# A minibinder for a DUF5405 domain-containing protein

Target, a DUF5405 domain-containing protein: MSIHIEINNQYVITSDRYQFILQEKKTATSGKNEGKEWLDVVGYYPTIPKLISGLVLHDLLTSDLTGFAALEARIERMGKQCLDAFK

Starting minibinder, 92 residues: SSNERVIRALVFFIMMMIMLLLEEGVISEEEARDYMRQVRRLARSRDLRRARRELYRIWIRLIEDEIEAEGYATEDQEQLLEILRDAVRELQ

Computed backbone of the complex, before any changes:
């Protein structure tokens, strides 16, 4: 079974016959490829629950978290993004 | 308030994890119902600090349930657990 799930035009979840794959959409911000999109692999996971933990961690670590208030603000943002994706 | 919005986000992620673990057979229907009762009680609590703290604790338990069922933790799970445990400590 193959799956393809996009989250808020930012993350893509796919599968192969062995595992689940979390990818992040990237867009070139300068140079001759500016505006070009590609998918970077964030990780490979044997279960969807492990993938979700990896997605949450990845999103948290790519922000400049400076204290607990920043952490909760990021969690709030991720929650909104995920809810919007499933509408 | 921002604290109420954090609670809604936590409830969303926790309910998603409950459903995923139930579907995978990691937790039983009885365990899922018990987790859901706890989540619903905390979602309507007026003690927002305690509600956030306890929701983080539930999230930790769900990750630990999956780790126990799978027999190992990924590096991502270990790092996320540390972040969630820090959050619990901040809300003591």
């Amino acid at each position: 079974m193959s799956i393809h799930i996009e989250i808020n035009n930012q993350y893509v979840i796919t599968s192969d016959r062995y595992q689940f794959i979390l990818q992040e959409k990237k867009t070139a911000t300068s140079g001759k490829n500016e505006g070009k999109e590609w998918l970077d692999v964030v990780g490979y996971y044997p279960t969807i629950p492990k993938l979700i933990s990896g997605l949450v961690l990845h999103d948290l670590l790519t922000s400049d978290l400076t204290g607990f208030a920043a952490l909760e603000a990021r969690i709030e943002r991720m929650g909104k993004q995920c809810l919007d994706a499933f509408k | 308030s921002s604290n109420e919005r954090v609670i809604r986000a936590l409830v969303f992620f926790i309910m998603m994890m409950i459903m995923l673990l139930l579907e995978e057979g990691v937790i039983s229907e009885e365990e899922a119902r018990d987790y859901m009762r706890q989540v619903r009680r905390l979602a309507r609590s007026r003690d927002l600090r305690r509600a956030r703290r306890e929701l983080y604790r539930i999230w930790i338990r769900l990750i630990e349930d999956e780790i126990e069922a799978e027999g190992y933790a990924t590096e991502d799970q270990e790092q996320l657990l540390e972040i969630l445990r820090d959050a619990v400590r901040e809300l003591q």

## The site

The site was mostly helical, with a hydrophobic surface running through target Pro49, Ile52, Val56, Phe68 and Ile75, and charges at target Lys50, Glu72 and Glu76. The binder met it with helices 1, 3 and 4. Residues below are the binder's unless marked as the target's.

All structures and binding changes were computed, and none was measured in the lab. Each step applied one or more swaps to the working design, the best one up to that point.

## Helices 3 and 4

Step 1 put valine in place of Tyr56, tyrosine in place of Ile63 and threonine in place of Gln77, and predicted affinity fell sharply. Tyr56 had hydrogen-bonded to target Glu72 and rested against target Ile75, Gln77 had hydrogen-bonded to target Lys50, and Ile63 had only grazed target Ser53. The variant could not be placed reliably, and no single swap could be blamed.

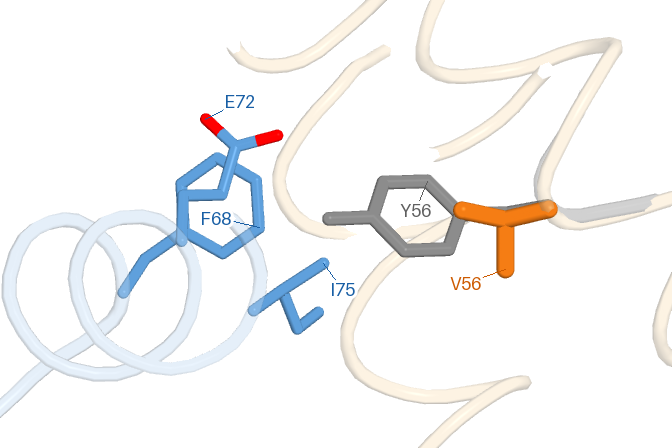
Valine (orange) in place of Tyr56 (gray), overlaid on the earlier pose, with target Phe68, Glu72 and Ile75 (blue). Each close-up shows one of several predicted models, with close polar atoms joined by dashes; the discussion ignores those that don't recur across predictions.

Step 2, with isoleucine in place of Leu80 and arginine in place of Ala87, registered a large drop in predicted affinity. On helix 4, Leu80 had lain against target Ser53 and Val56, and Ala87 against target Phe68. A branch near the backbone or a long charged chain may have suited this surface poorly, but no dependable pose emerged.

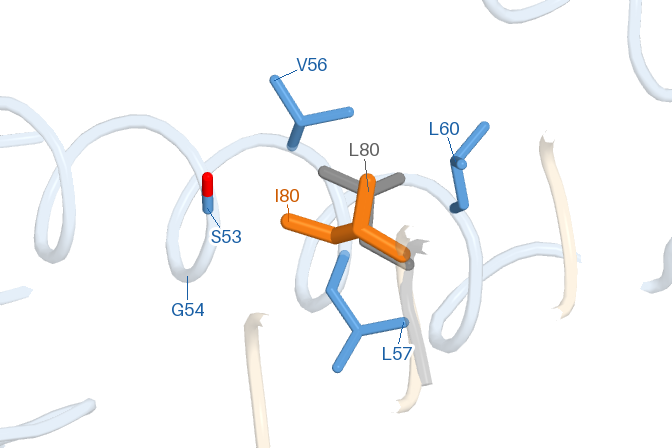
Isoleucine in place of Leu80, overlaid on the earlier pose, with target Ser53, Val56 and Leu57.

When introduced in step 3, glutamine in place of Glu90 and methionine in place of Leu91 greatly impaired predicted binding. Both positions still touched target Phe68, so local contacts did not explain the result. Farther away, Phe12 lost its packing with target Phe86, as did Tyr56 with target Glu72.

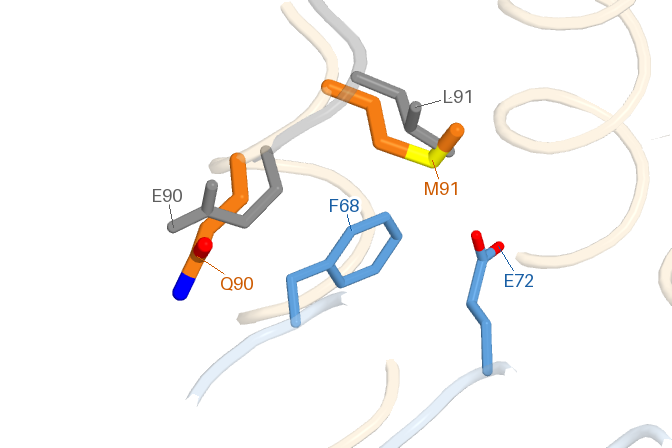
Glutamine in place of Glu90 and methionine in place of Leu91, with target Phe68 and Glu72.

When tyrosine in place of Arg52 was modeled in step 4, the predicted complex was strongly destabilized. Arg52 had formed a salt bridge from helix 3 to target Glu72, and the variant had no trustworthy pose. A neutral ring cannot replace that pairing, which suggested that the positive charge mattered.

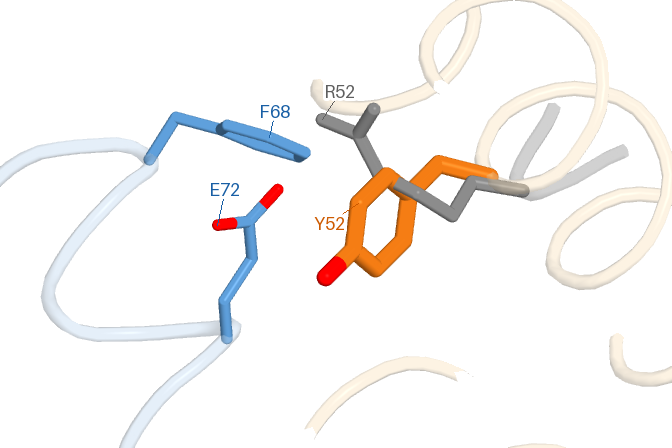
Tyrosine in place of Arg52, with target Phe68 and Glu72.

In step 5, the effect of asparagine in place of Ala87 and aspartate in place of Glu90 was a reduction in predicted binding. Both positions lost their hold on target Phe68, plausibly because short polar side chains offer an aromatic ring little to pack against. Arg5 also lost its salt bridge to target Glu76.

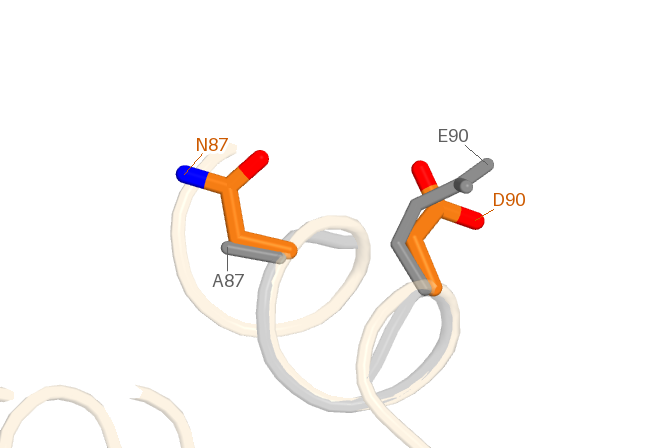
Asparagine in place of Ala87 and aspartate in place of Glu90, with the old binder overlaid on the new pose.

Relative to the working design, still the starting sequence, valine in place of Glu90 strengthened the predicted association in step 6 and was carried forward. Valine kept the contact with target Phe68, perhaps as a better nonpolar partner. However, the binder also shifted: Ser2 gained a hydrogen bond to target Glu76 and Phe13 reached target Ile52, while Met17 and Leu21 left target Pro49. The benefit was therefore not necessarily local.

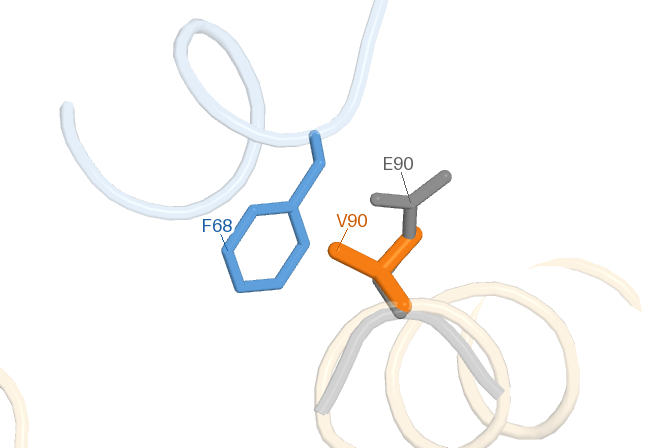
Valine in place of Glu90 beside target Phe68, with the old binder overlaid on the new pose.

## Along helix 1

Step 7 put tyrosine in place of Arg8, asparagine in place of Ala9 and phenylalanine in place of Asp76, and computed affinity fell far below that of the working design. Arg8 had only brushed target Leu83, whereas Ala9 had sat against target Ile75, and Asp76 against target Leu57 and Leu61. The new side chains could not be located with confidence.

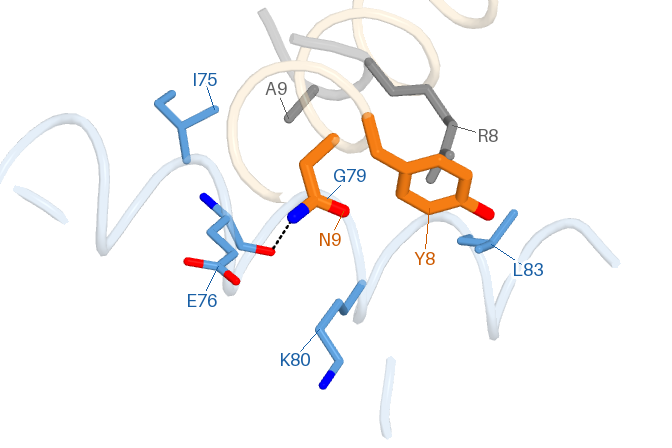
Tyrosine in place of Arg8 and asparagine in place of Ala9, with target Ile75, Glu76 and Leu83.

Step 8, with asparagine in place of Ala9 alone, came back with much lower predicted affinity. Asparagine still touched target Ile75 and added hydrogen bonds to the backbone of target Ile75 and Glu76. Yet the binder moved, separating Phe12 from target Cys82 and Phe13 from target Gly79. Alanine's small size probably let the helices sit close, which the new bonds did not make up for.

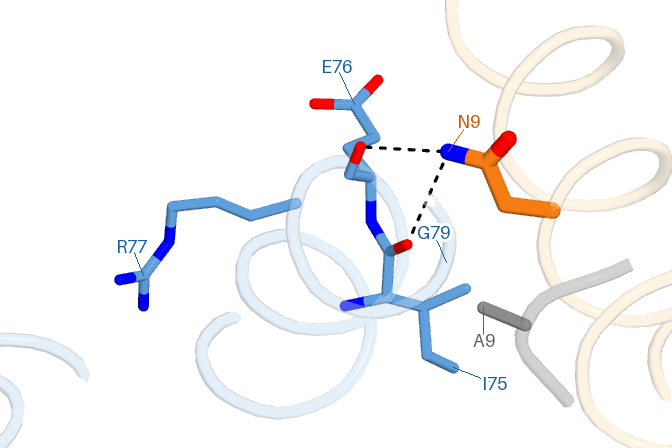
Asparagine in place of Ala9, with target Ile75, Glu76 and Gly79.

Introduced together in step 9, glutamine in place of Met19 and proline in place of Glu75 improved predicted binding, and both were kept. Position 19 gave up its contact with target Pro49, and position 75 had no lasting target contact before or after. Elsewhere, Met16 reached target Phe86 and Met17 regained target Pro49. Proline may have suited the start of helix 4, but the contacts gave no clear explanation.

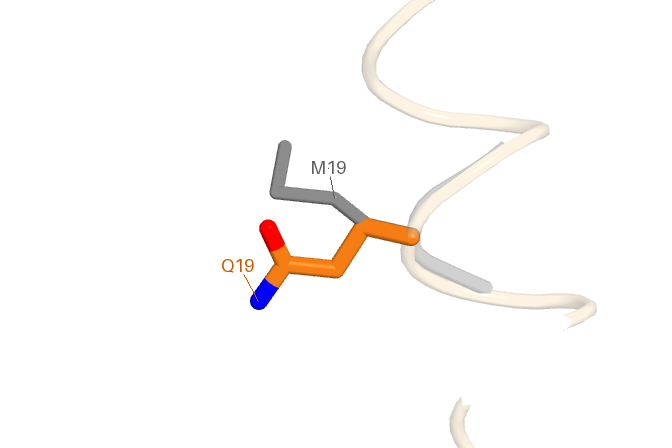
Glutamine in place of Met19, with the old binder overlaid on the new pose.

When step 10 modeled alanine in place of Leu10 and phenylalanine in place of Tyr56, the predicted complex became much less stable. Leu10 had only skimmed target Ile75, while Tyr56 had engaged target Glu72 and Ile75. Neither replacement held a contact, and in the shifted pose Arg5 lost its salt bridge to target Glu76. Removing the hydroxyl that bonded to target Glu72 was a plausible cause, though it was not tested alone.

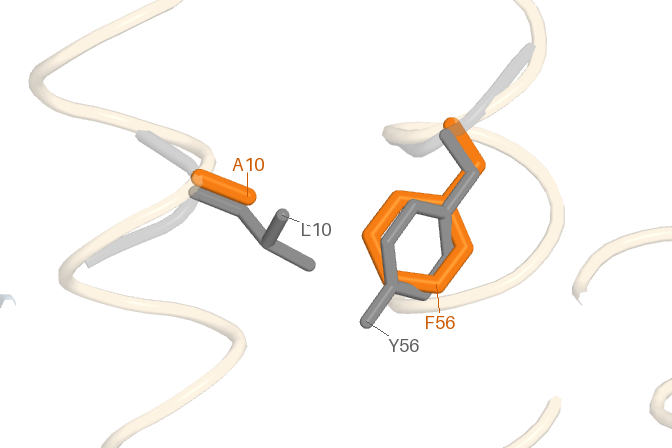
Alanine in place of Leu10 and phenylalanine in place of Tyr56, with the old binder overlaid on the new pose.

In step 11, the effect of arginine in place of Ser2, alanine in place of Leu20 and glutamate in place of Val90 was an improvement in predicted binding. Ser2 had scarcely reached target Glu76. Arginine formed a salt bridge with it, lay along target Glu72 and Ala73, and hydrogen-bonded to the backbone of target Ala69. Position 20 stayed on target Pro49 but traded target Ile48 for target Lys50, and the restored Glu90 still met target Phe68. Charge matching and a closer fit may both have helped. All three swaps entered the working design.

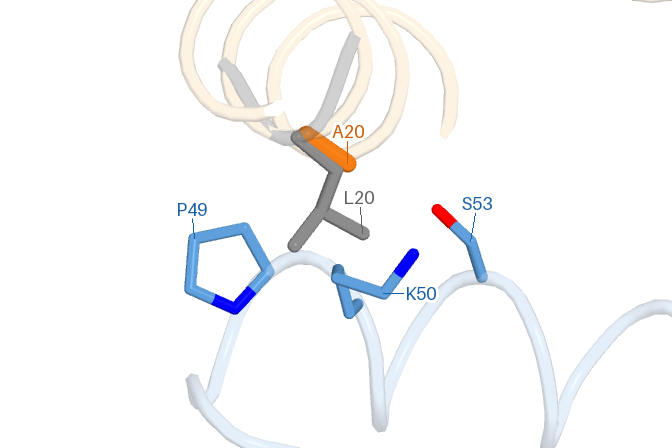
Alanine in place of Leu20 near target Pro49, Lys50 and Ser53, with the old binder overlaid on the new pose.

Against this working design, serine in place of Asn3 left the predicted association about the same in step 12 and was not adopted. Asparagine had made only glancing contact with target Glu72, and serine made none consistently, as expected for a peripheral position.

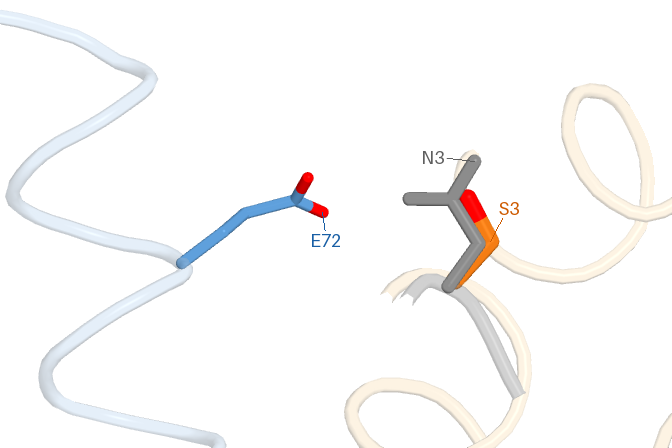
Serine in place of Asn3, with target Glu72.

## The hydrophobic face

With methionine in place of Leu80 in step 13, predicted affinity stayed roughly level, so leucine remained. Methionine kept target Leu57 and also reached target Leu60, while Asp76 lost target Leu57. A flexible hydrophobic chain appeared to be tolerated without net benefit.

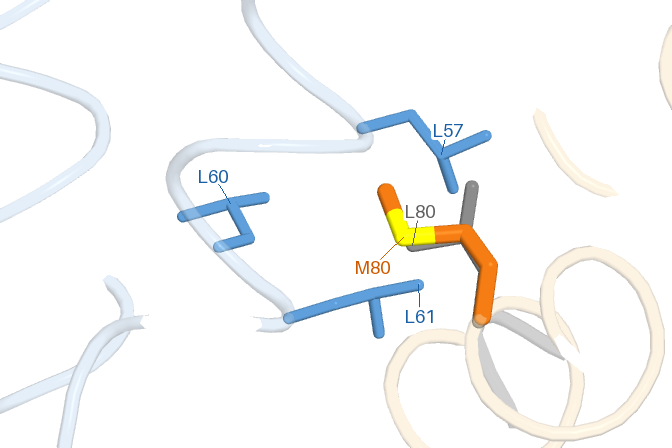
Methionine in place of Leu80, with target Leu57, Leu60 and Leu61.

Step 14, with valine in place of Ala9, leucine in place of Met16 and glutamate in place of Asp76, showed a steep decline in predicted affinity. Valine touched target Gly79 as well as target Ile75. Position 16 kept target Ile52 but lost target Pro49, and position 76 kept target Leu57 but lost target Leu61. Crowding at position 9 would agree with step 8, although the other swaps could have contributed.

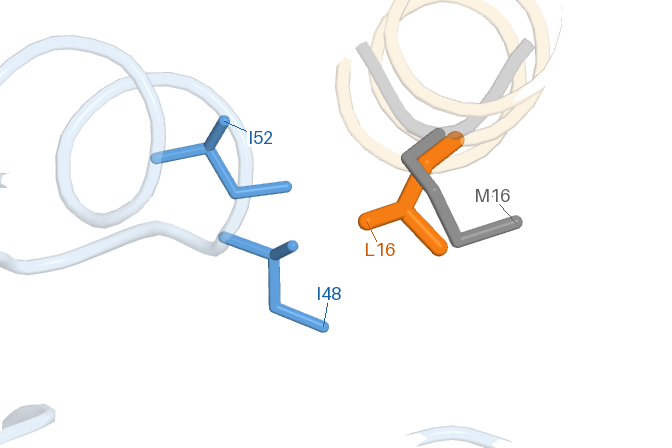
Leucine in place of Met16 near target Ile48 and Ile52, with the old binder overlaid on the new pose.

## The acidic patch

Once introduced in step 15, tyrosine in place of Glu23 and serine in place of Tyr56 severely impaired predicted binding. Glu23 had hydrogen-bonded to target Thr47, and Tyr56 to target Glu72. Serine retained a hydroxyl but probably lacked the reach and packing surface of tyrosine. With paired swaps and an uncertain pose, the cause stayed open.

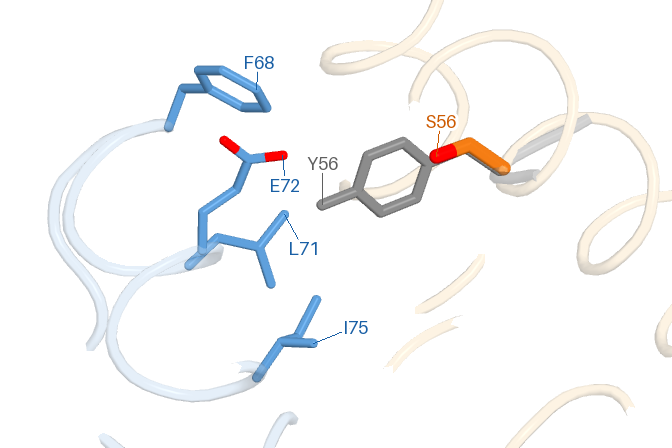
Serine in place of Tyr56, overlaid on the earlier pose, with target Leu71, Glu72 and Ile75.

When lysine in place of Tyr56 was modeled alone in step 16, the predicted complex was destabilized. Lysine formed a salt bridge to target Glu72 but lost the contact with target Ile75. Complementary charge apparently could not replace a ring that served both polar and nonpolar neighbors.

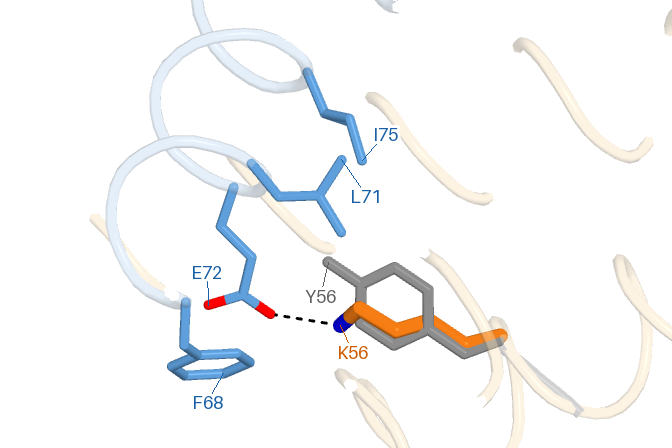
Lysine in place of Tyr56, with target Leu71, Glu72 and Ile75.

Relative to the working design, serine in place of Arg2 and glutamate in place of Gln79 hardly altered the predicted association in step 17, and neither was kept. Serine replaced arginine's wider network with a hydrogen bond to target Glu76, position 79 stayed on target Leu61, and Glu66 gained a salt bridge to target Lys50. This cautioned against crediting step 11 to Arg2 alone.

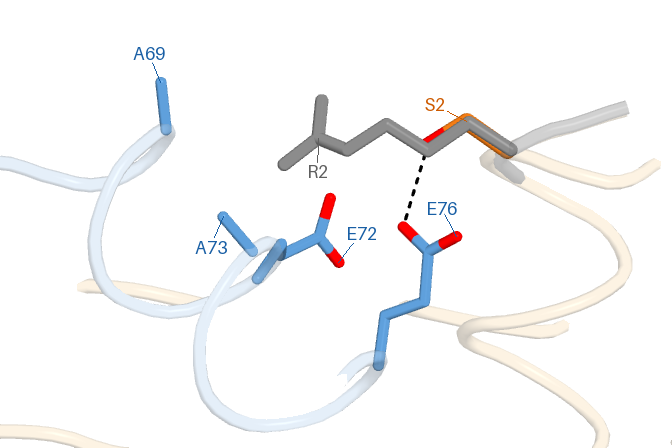
Serine in place of Arg2, with target Ala69, Glu72, Ala73 and Glu76.

## The whole interface

The best design came from step 11: SRNERVIRALVFFIMMMIQALLEEGVISEEEARDYMRQVRRLARSRDLRRARRELYRIWIRLIEDEIEAEGYATPDQEQLLEILRDAVRELQ

Its interface was modeled with confidence, and its predicted binding was far better than at the start. It carried arginine in place of Ser2, glutamine in place of Met19, alanine in place of Leu20 and proline in place of Glu75.

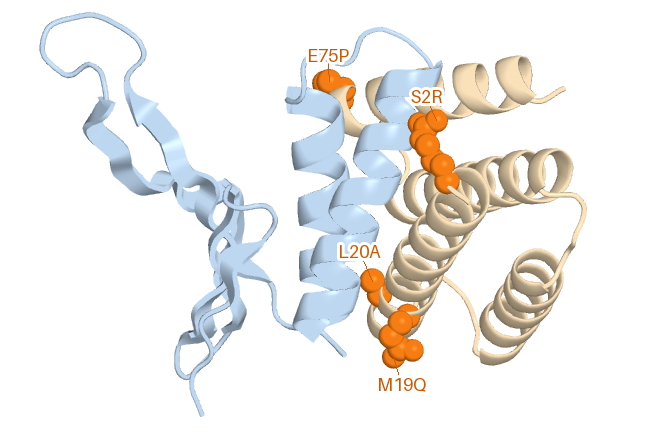
The final complex, with the target pale blue, the binder pale orange and side chains that differ from the start as orange spheres.

The predictions favored a close hydrophobic fit bordered by complementary charge. On helix 1, small Ala9 sat against target Ile75, while Phe12, Phe13 and Met16 covered the surface around target Ile52, Val56 and Cys82. Arg5 and Arg52 paired with target Glu76 and Glu72, respectively, and Tyr56 supplied both a hydrogen bond and aromatic packing. On helix 4, position 80 accepted leucine or methionine, and target Phe68 was met by Ala87, Leu91 and either valine or glutamate at position 90.

The predictions argued against enlarging Ala9, removing the charge of Arg52, replacing Tyr56, or putting short polar residues at both positions 87 and 90. An added hydrogen bond or salt bridge was not enough when the packing around target Ile75 and Gly79 suffered.